The surface covered by this binder lay on an Hpt sensor hybrid histidine kinase from Bacteroidota, possibly a single domain of it, and consisted mainly of one helical face and the loops beside it. The binder was a two-helix miniprotein of 68 residues. All structures were computed, and every effect on binding was a prediction from the modelled interface rather than a measurement.

Target: MEIFSIDNIASTTDRWEDKVILIVEDVESNYLFLAATLRRSGASLVWARQGEEAIEMIKSGRKFDLVLMDVQLAGMDGYEVTSKIKELRPDLPIVAQTAYAMLGEKEKSYNAGCDDYLAKPIRPSLLIQTISKYL

Starting binder: NREIREQKAMIKFLEAEHKEATKDYEEEKNTVSKKKRKEMEHFVKGLAKAIQSSKKLLEGYEAEAANQ

Computed backbone of the complex, before any changes:
Amino acid sequence: MEIFSIDNIASTTDRWEDKVILIVEDVESNYLFLAATLRRSGASLVWARQGEEAIEMIKSGRKFDLVLMDVQLAGMDGYEVTSKIKELRPDLPIVAQTAYAMLGEKEKSYNAGCDDYLAKPIRPSLLIQTISKYL
Amino acid sequence: NREIREQKAMIKFLEAEHKEATKDYEEEKNTVSKKKRKEMEHFVKGLAKAIQSSKKLLEGYEAEAANQ
């Protein structure tokens, strides 16, 4: 390890500089909330506004280290999108964002192949804590 | 109303992050690369836009609740 780097001193406390996070979210303000939460993490964020777009990005062979999946996508079943991504990339962690922490939503997320889940409203510290398990 | 509470919490978070991002931009804009400076500027402006959109949505929720 280099003893010291000025860029490392000025960077965030989370060292995800080489990580790429795919955020599947159809509402811009929700995406910007996630981007704000991850602003100091060093991660590169890629935004897919709909499930088909996310699947195309996965098929393209682009590098992704984690997917944040909003299961309440307009016009799509986010759990079906999750299943399709897992068919293509079984090793790619997917963390679901669900509308409510209700009994059954956790099970639906895991049955679709999600590795973890977060209930809305997303708390920034819990988001960081949760995804750090997979990065 | 849960939708109203959740939207208000999101707005408060976005406002706090907008303040922090603006502060970082003003402190760093002359020491970071031109590419990084433009990224920071776009992020600050995006948060301001997201706050406005979220407040419009909240107004709709509040008007709907008042009619019930």
């Amino acid at each position: 390890m280099e003893i010291f780097s000025i860029d490392n001193i000025a960077s965030t406390t989370d060292r995800w500089e080489d990580k790429v996070i795919l955020i599947v979210e159809d509402v811009e303000s929700n995406y910007l909330f996630l981007a704000a939460t991850l602003r100091r993490s060093g991660a590169s964020l890629v935004w897919a506004r709909q499930g088909e777009e996310a699947i195309e990005m996965i098929k393209s062979g682009r590098k992704f280290d984690l997917v944040l999946m909003d299961v309440q996508l307009a016009g799509m079943d986010g759990y079906e999108v999750t299943s399709k991504i897992k068919e293509l990339r079984p090793d790619l962690p997917i963390v679901a964002q669900t509308a409510y922490a209700m009994l059954g939503e956790k099970e639906k997320s895991y049955n679709a192949g999600c590795d973890d889940y977060l209930a809305k409203p997303i708390r920034p510290s819990l988001l960081i804590q949760t995804i750090s398990k997979y990065l | 109303n849960r939708e109203i509470r959740e939207q208000k919490a999101m707005i408060k978070f976005l406002e706090a992050e907008h303040k922090e991002a603006t502060k970082d931009y003003e402190e760093e804009k002359n020491t970071v690369s031109k590419k990084k400076r433009k990224e920071m500027e776009h992020f600050v402006k995006g948060l301001a836009k997201a706050i406005q959109s979220s407040k419009k949505l909240l107004e709709g929720y509040e008007a709907e609740a008042a009619n019930q």

The starting binder could not be placed reliably on the target. Each step introduced mutations into the best design so far and was compared with it.

The first step changed glutamate 6 to lysine in the binder's first helix, giving predicted binding on par with the start. Neither version had a dependable pose, so the charge reversal could not be traced to any contact. Glu6 stayed.

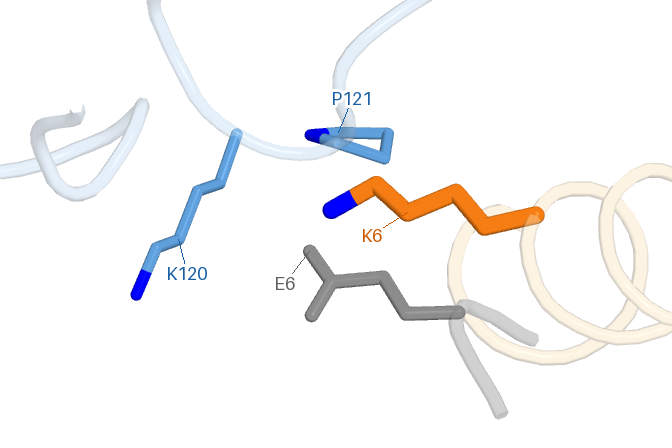
Glutamate 6 to lysine near target Lys120 and Pro121, with the old side chain gray, the new one orange and target residues blue. The close-ups each come from a single predicted structure, whose polar contacts are dashed; only those that persist from model to model count as bonds in the text.

Modelling methionine 10 to glutamine with leucine 57 to lysine, one in each helix, suggested better binding, and both were kept. A pose now emerged in which Gln10 grazed the target's Ser29, Asn30 and Phe33, and Lys57 grazed Ser29. Polar side chains may have suited this partly polar patch, though the two contributions could not be separated.

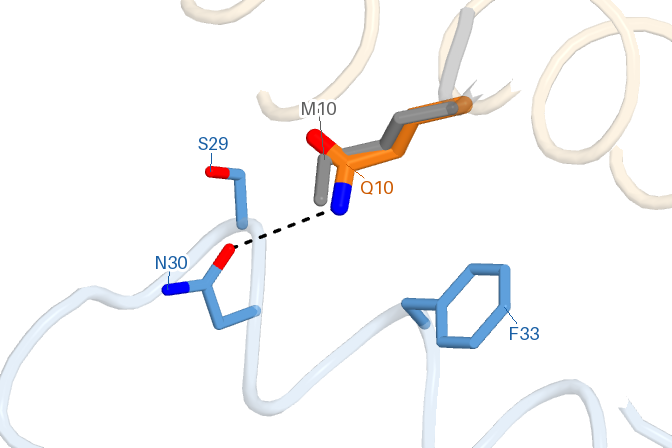
Methionine 10 to glutamine, with target Ser29, Asn30 and Phe33.

For glutamate 17 to tryptophan with alanine 21 to aspartate, both in the first helix, the prediction was far worse binding. Glu17 had rested against the target's Ala36, and Ala21 had brushed its Arg39. The variant had no reliable pose, perhaps because the large indole ring did not fit, and the pair was dropped.

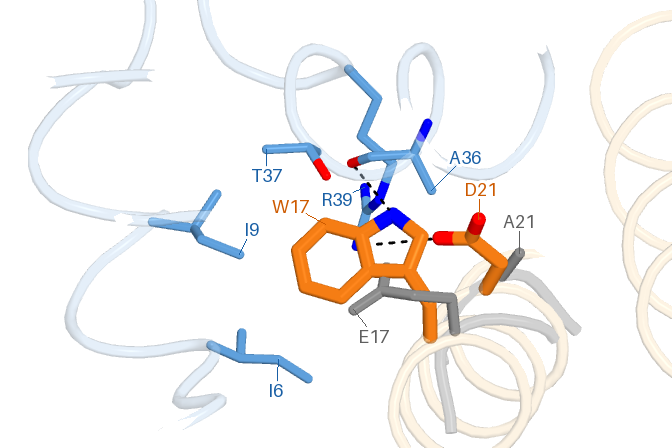
Glutamate 17 to tryptophan and alanine 21 to aspartate, with target Ile6, Ile9, Ala36, Thr37 and Arg39.

With phenylalanine 13 to arginine and alanine 50 to leucine, the target was expected to be held more weakly. Phe13 had nestled among the target's Phe33, Ala36, Thr37 and Pro124, while Ala50, in the second helix, lay against its Ser29 and Leu32. A charge in the first site or extra bulk in the second could explain why the pose became uncertain. Neither was kept.

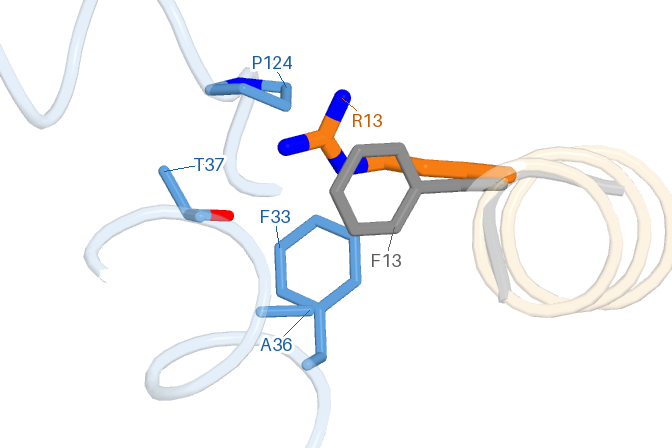
Phenylalanine 13 to arginine, laid onto the earlier pose, with target Phe33, Ala36, Thr37 and Pro124.

Changing glutamate 17 to valine left a stronger predicted binder, which became the best design so far. Valine retained the contact with the target's Ala36 and added its Ile6, while binder Ala9 and Phe13 reached target Phe4. A compact hydrocarbon probably suited these nonpolar neighbors better than a carboxylate, which is costly to strip of water.

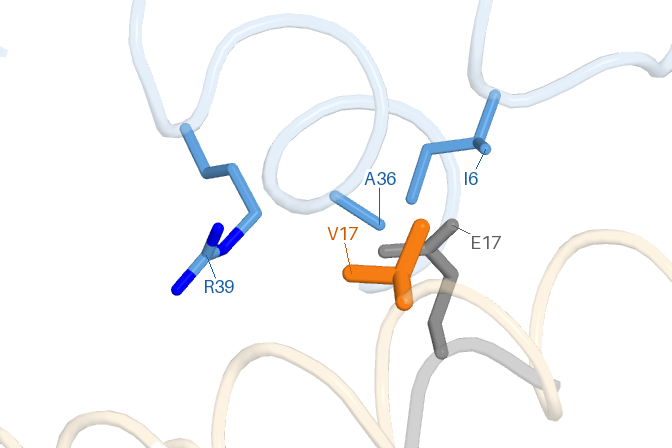
Glutamate 17 to valine, with target Ile6, Ala36 and Arg39.

What aspartate 24 to asparagine and alanine 50 to asparagine produced was weaker predicted binding. Asn50 hydrogen-bonded to the backbone of target Ser29 but lost Leu32. At position 24 of the first helix, the neutral amide gave up salt bridges to the target's Arg39 and Arg40, a loss the new bond may not have repaid. Both were discarded.

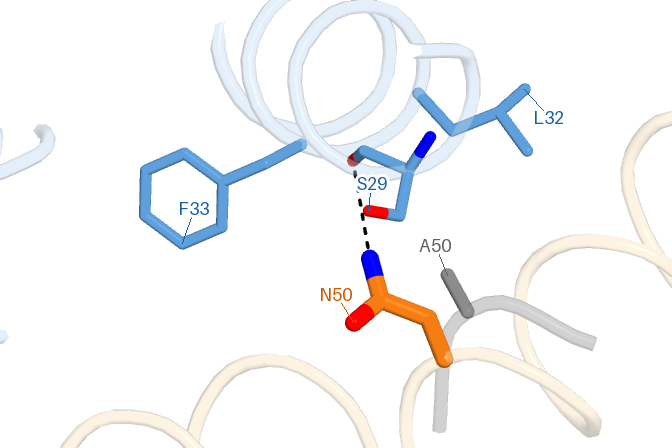
Alanine 50 to asparagine, with target Ser29, Leu32 and Phe33.

The variant combining glutamate 6 to aspartate and alanine 9 to isoleucine was predicted to bind far more strongly, and was carried forward. The pose shifted. Asp6 still met the target's Pro121 but lacked glutamate's salt bridge to Arg123, and position 9 exchanged target Phe4 for Pro121. Binder Phe13 likewise left Phe4 and gained Pro121, Ile122 and Arg123. Fuller packing against this loop plausibly outweighed the lost charge pair.

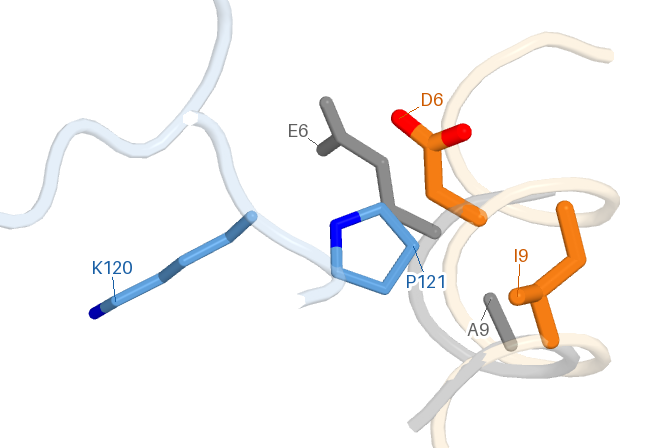
Glutamate 6 to aspartate and alanine 9 to isoleucine, with the old binder laid onto the new pose, beside target Lys120 and Pro121.

Modelling glycine 46 to tryptophan, in the second helix, suggested poorer binding. Glycine had only skimmed the target's Leu32, whereas tryptophan lay against Ser29, Leu32 and Phe33 and hydrogen-bonded to Ser29. However, the binder moved, and its Asp6, Ile9 and Phe13 all lost target Pro121. A local gain had apparently cost better contacts elsewhere, and Gly46 stayed.

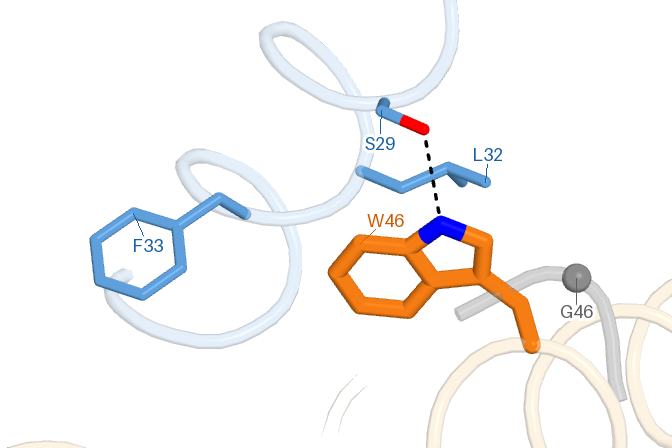
Glycine 46 to tryptophan, with target Ser29, Leu32 and Phe33.

For glutamate 20 to aspartate with phenylalanine 43 to tryptophan, the computed verdict was little difference. Either acid made only glancing contact. In the second helix, Phe43 had covered the target's Leu32, Ala35 and Ala36, while Trp43 covered Ala36 and Arg39 in a shifted pose. One set of contacts seemed to substitute for another, and neither mutation was adopted.

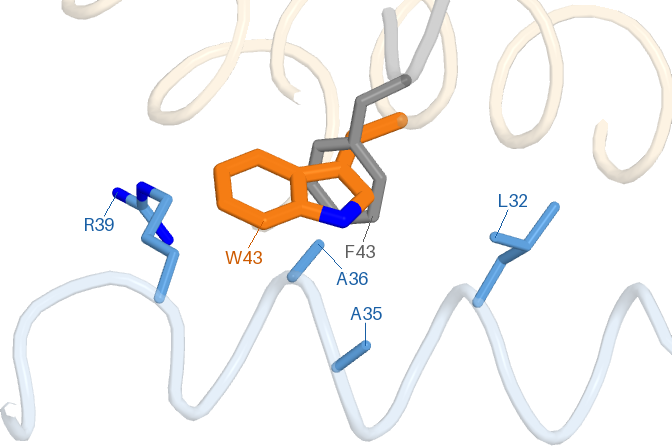
Phenylalanine 43 to tryptophan, with target Leu32, Ala35, Ala36 and Arg39.

With glutamine 10 to methionine and alanine 50 to glycine, the modelled hold on the target was much weaker. Position 10 moved from the target's Pro121 to its Phe33, and binder Ile9 and Phe13 also left Pro121. Gly50 lost alanine's contact with target Ser29 and may have loosened its helix. Either mutation could have caused the shift, and both were rejected.

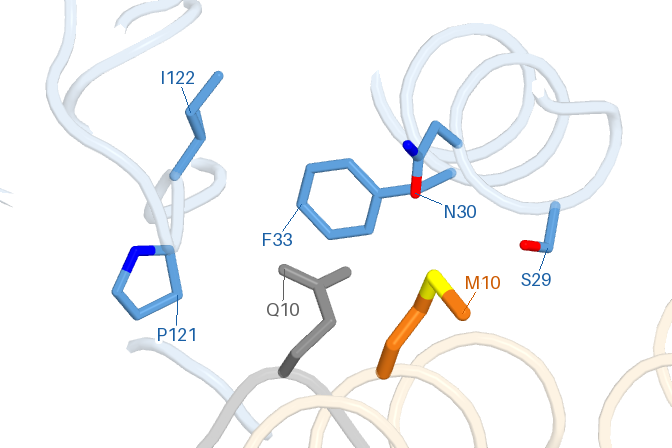
Glutamine 10 to methionine, with target Ser29, Asn30, Phe33, Pro121 and Ile122.

Changing phenylalanine 13 to glycine and phenylalanine 43 to leucine left a far weaker predicted binder. Phe13 had spanned the target's Phe33 and its Pro121 to Pro124 stretch, whereas glycine scarcely reached Phe33. Leu43 kept only target Ala36. Removing both rings probably hollowed out the interface, so the phenylalanines stayed.

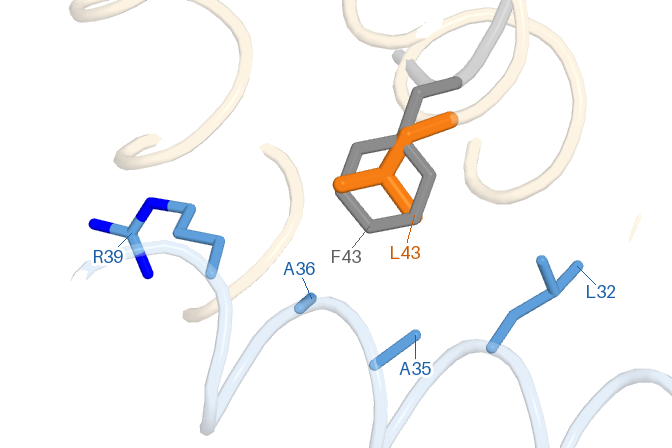
Phenylalanine 43 to leucine, with target Leu32, Ala35, Ala36 and Arg39.

What aspartate 6 to histidine and isoleucine 9 to valine produced was much weaker predicted binding. His6 still met the target's Pro121, but the shorter Val9 had no lasting contact, and binder Phe13 slid from that loop toward target Ala36 and Thr37. Isoleucine's extra reach may have mattered, although histidine could equally have moved the pose. The pair was dropped.

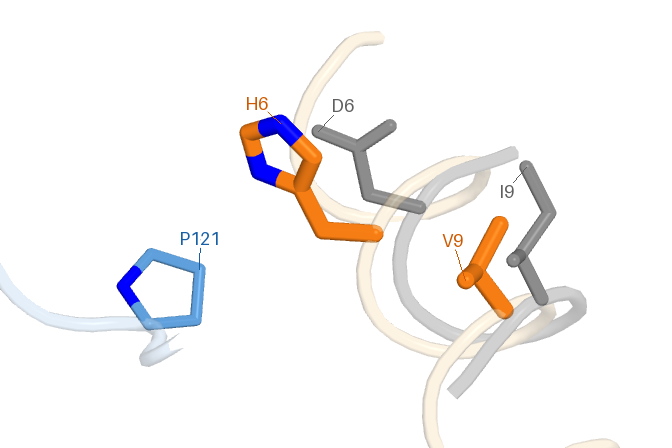
Aspartate 6 to histidine and isoleucine 9 to valine, with the old binder laid onto the new pose, beside target Pro121.

The variant carrying glutamate 3 to leucine and alanine 16 to arginine, both in the first helix, was expected to bind more strongly, and became the best design so far. Neither original residue had a steady contact, nor did Arg16, but Leu3 settled against the rings of target Tyr100 and Pro121. As the pose adjusted, binder Gln7 gained Pro121, Ile9 and Phe13 left it, and Asp6 and Ile9 met target Arg123. Leucine's nonpolar packing was the likelier cause, though it was not tested alone.

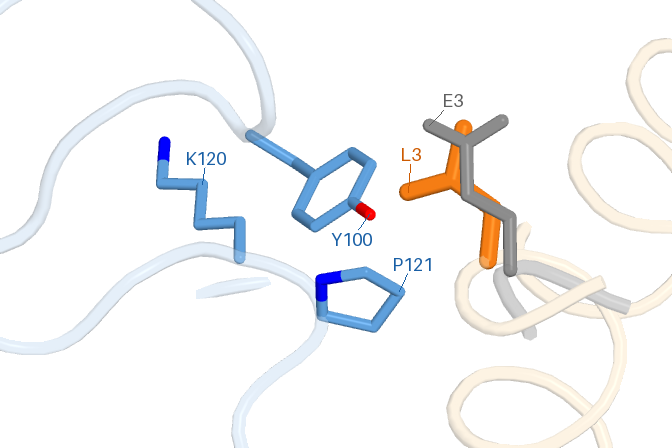
Glutamate 3 to leucine, with the old binder laid onto the new pose, beside target Tyr100, Lys120 and Pro121.

Modelling valine 17 to leucine with glutamate 20 to tryptophan suggested poorer binding. Leu17 exchanged the target's Arg39 for Phe4 and Phe33, and Trp20, unlike glutamate, spread across its Ile6, Ile9, Ala10, Arg39 and Arg40. Yet binder Leu3 lost target Tyr100, Asp6 lost Arg123 and Gln7 lost Pro121. The added bulk seemed to draw the helix away from these loops, and was not kept.

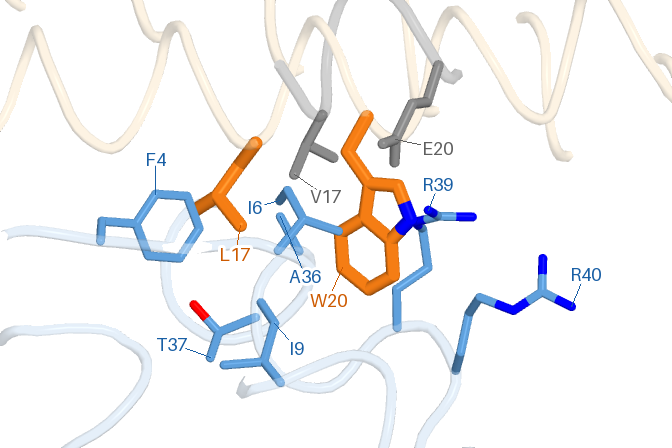
Glutamate 20 to tryptophan and valine 17 to leucine, with target Phe4, Ile6, Ile9, Ala36, Thr37, Arg39 and Arg40.

For lysine 12 to alanine with glutamate 28 to glutamine, the prediction was essentially no difference. Neither first-helix position engaged the target steadily before or after, which probably explained the tolerance. The best design so far stood.

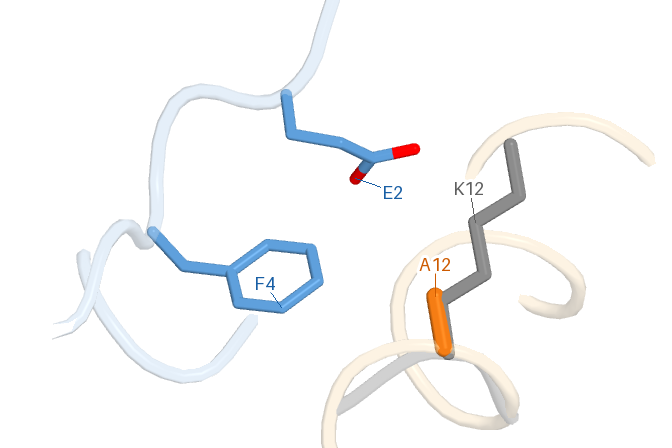
Lysine 12 to alanine, with target Glu2 and Phe4.

With phenylalanine 13 to proline and alanine 50 to proline, the target was predicted to be held far more weakly. Phe13 had lain among the target's Ile9, Phe33, Ala36, Thr37 and Pro124, and Ala50 against its Ser29. Proline cannot donate a backbone hydrogen bond, so both helices may have been distorted. No trustworthy pose remained, and the variant was discarded.

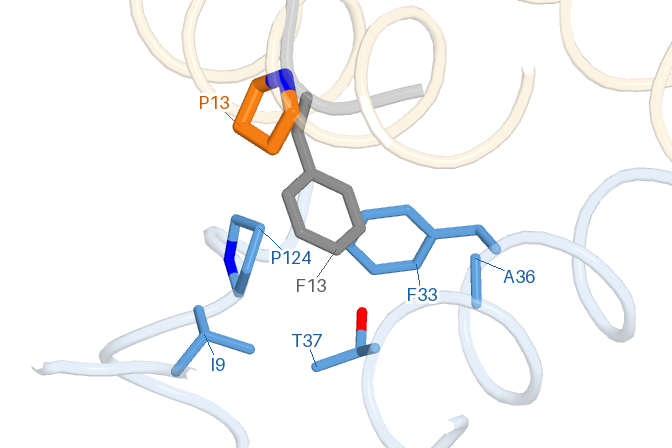
Phenylalanine 13 to proline, laid onto the earlier pose, with target Ile9, Phe33, Ala36, Thr37 and Pro124.

Changing glutamine 7 to leucine and leucine 47 to asparagine left a much weaker predicted binder, and neither was kept. Leu7 made only faint contact with target Pro121, which glutamine had pressed against. In the second helix, Leu47 had only brushed the target's Leu32 and Ala36, yet in the variant binder Val17 lost Ala36 and Phe43 lost Leu32. Leu47 may therefore have supported its neighbors. A new salt bridge from Asp6 to target Arg123 did not compensate.

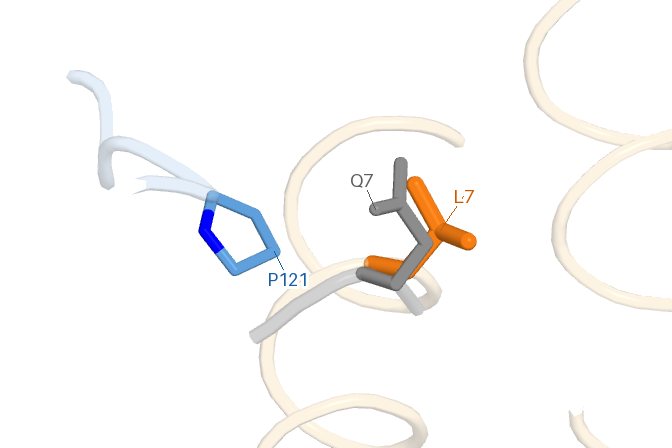
Glutamine 7 to leucine, with target Pro121.

What lysine 19 to alanine and aspartate 24 to glutamate produced was practically unaltered predicted binding. Position 19 had no steady contact either way, and Glu24 preserved the salt bridges to target Arg39 and Arg40, suggesting that charge mattered more there than length. Neither was adopted.

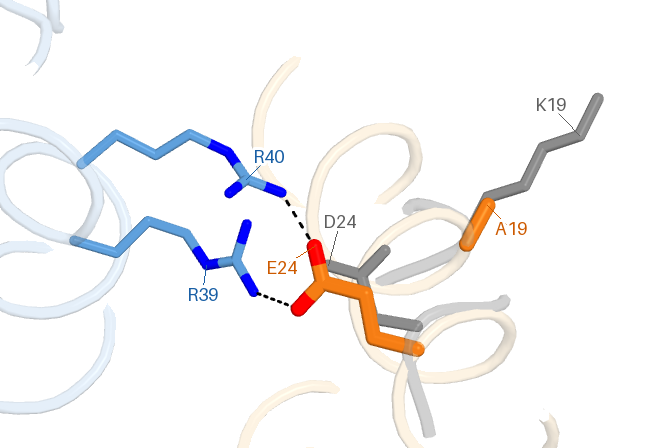
Aspartate 24 to glutamate and lysine 19 to alanine, with target Arg39 and Arg40.

The best design overall carried Leu3, Asp6, Ile9, Gln10, Arg16, Val17 and Lys57. It had a confidently modelled interface and was predicted to bind far better than the start.

Final binder: NRLIRDQKIQIKFLERVHKEATKDYEEEKNTVSKKKRKEMEHFVKGLAKAIQSSKKKLEGYEAEAANQ

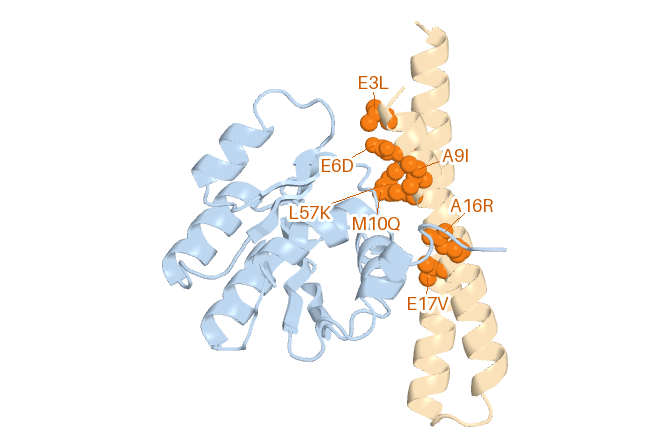
The final complex, with the target pale blue, the binder pale orange and side chains differing from the start as orange spheres.

The predictions favored a nonpolar center on the target's helix: an aromatic ring at binder position 13 among target Phe33, Ala36, Thr37 and Pro124, a compact valine at 17 against Ala36, and an aromatic at 43 over the same face. They also favored engaging the target's loops, with Leu3 against Tyr100 and Pro121, Gln7 against Pro121, Asp6 and Ile9 against Arg123, and Gln10 hydrogen-bonded to the Ile122 backbone. At the edges, an acid at 24 suited target Arg39 and Arg40, Ala50 fitted against Ser29, and Arg2, Ser53 and Lys57 hydrogen-bonded to Tyr100, Ser29 and Asn30, respectively.

Variants that replaced Phe13 or Ala50, neutralized position 24, made position 47 polar or put proline in the helices all fared worse in the predictions, although each carried a second mutation. The models also disfavored added bulk, at position 46 alone or at 17 and 20 together, where new contacts came at the expense of those around target Pro121.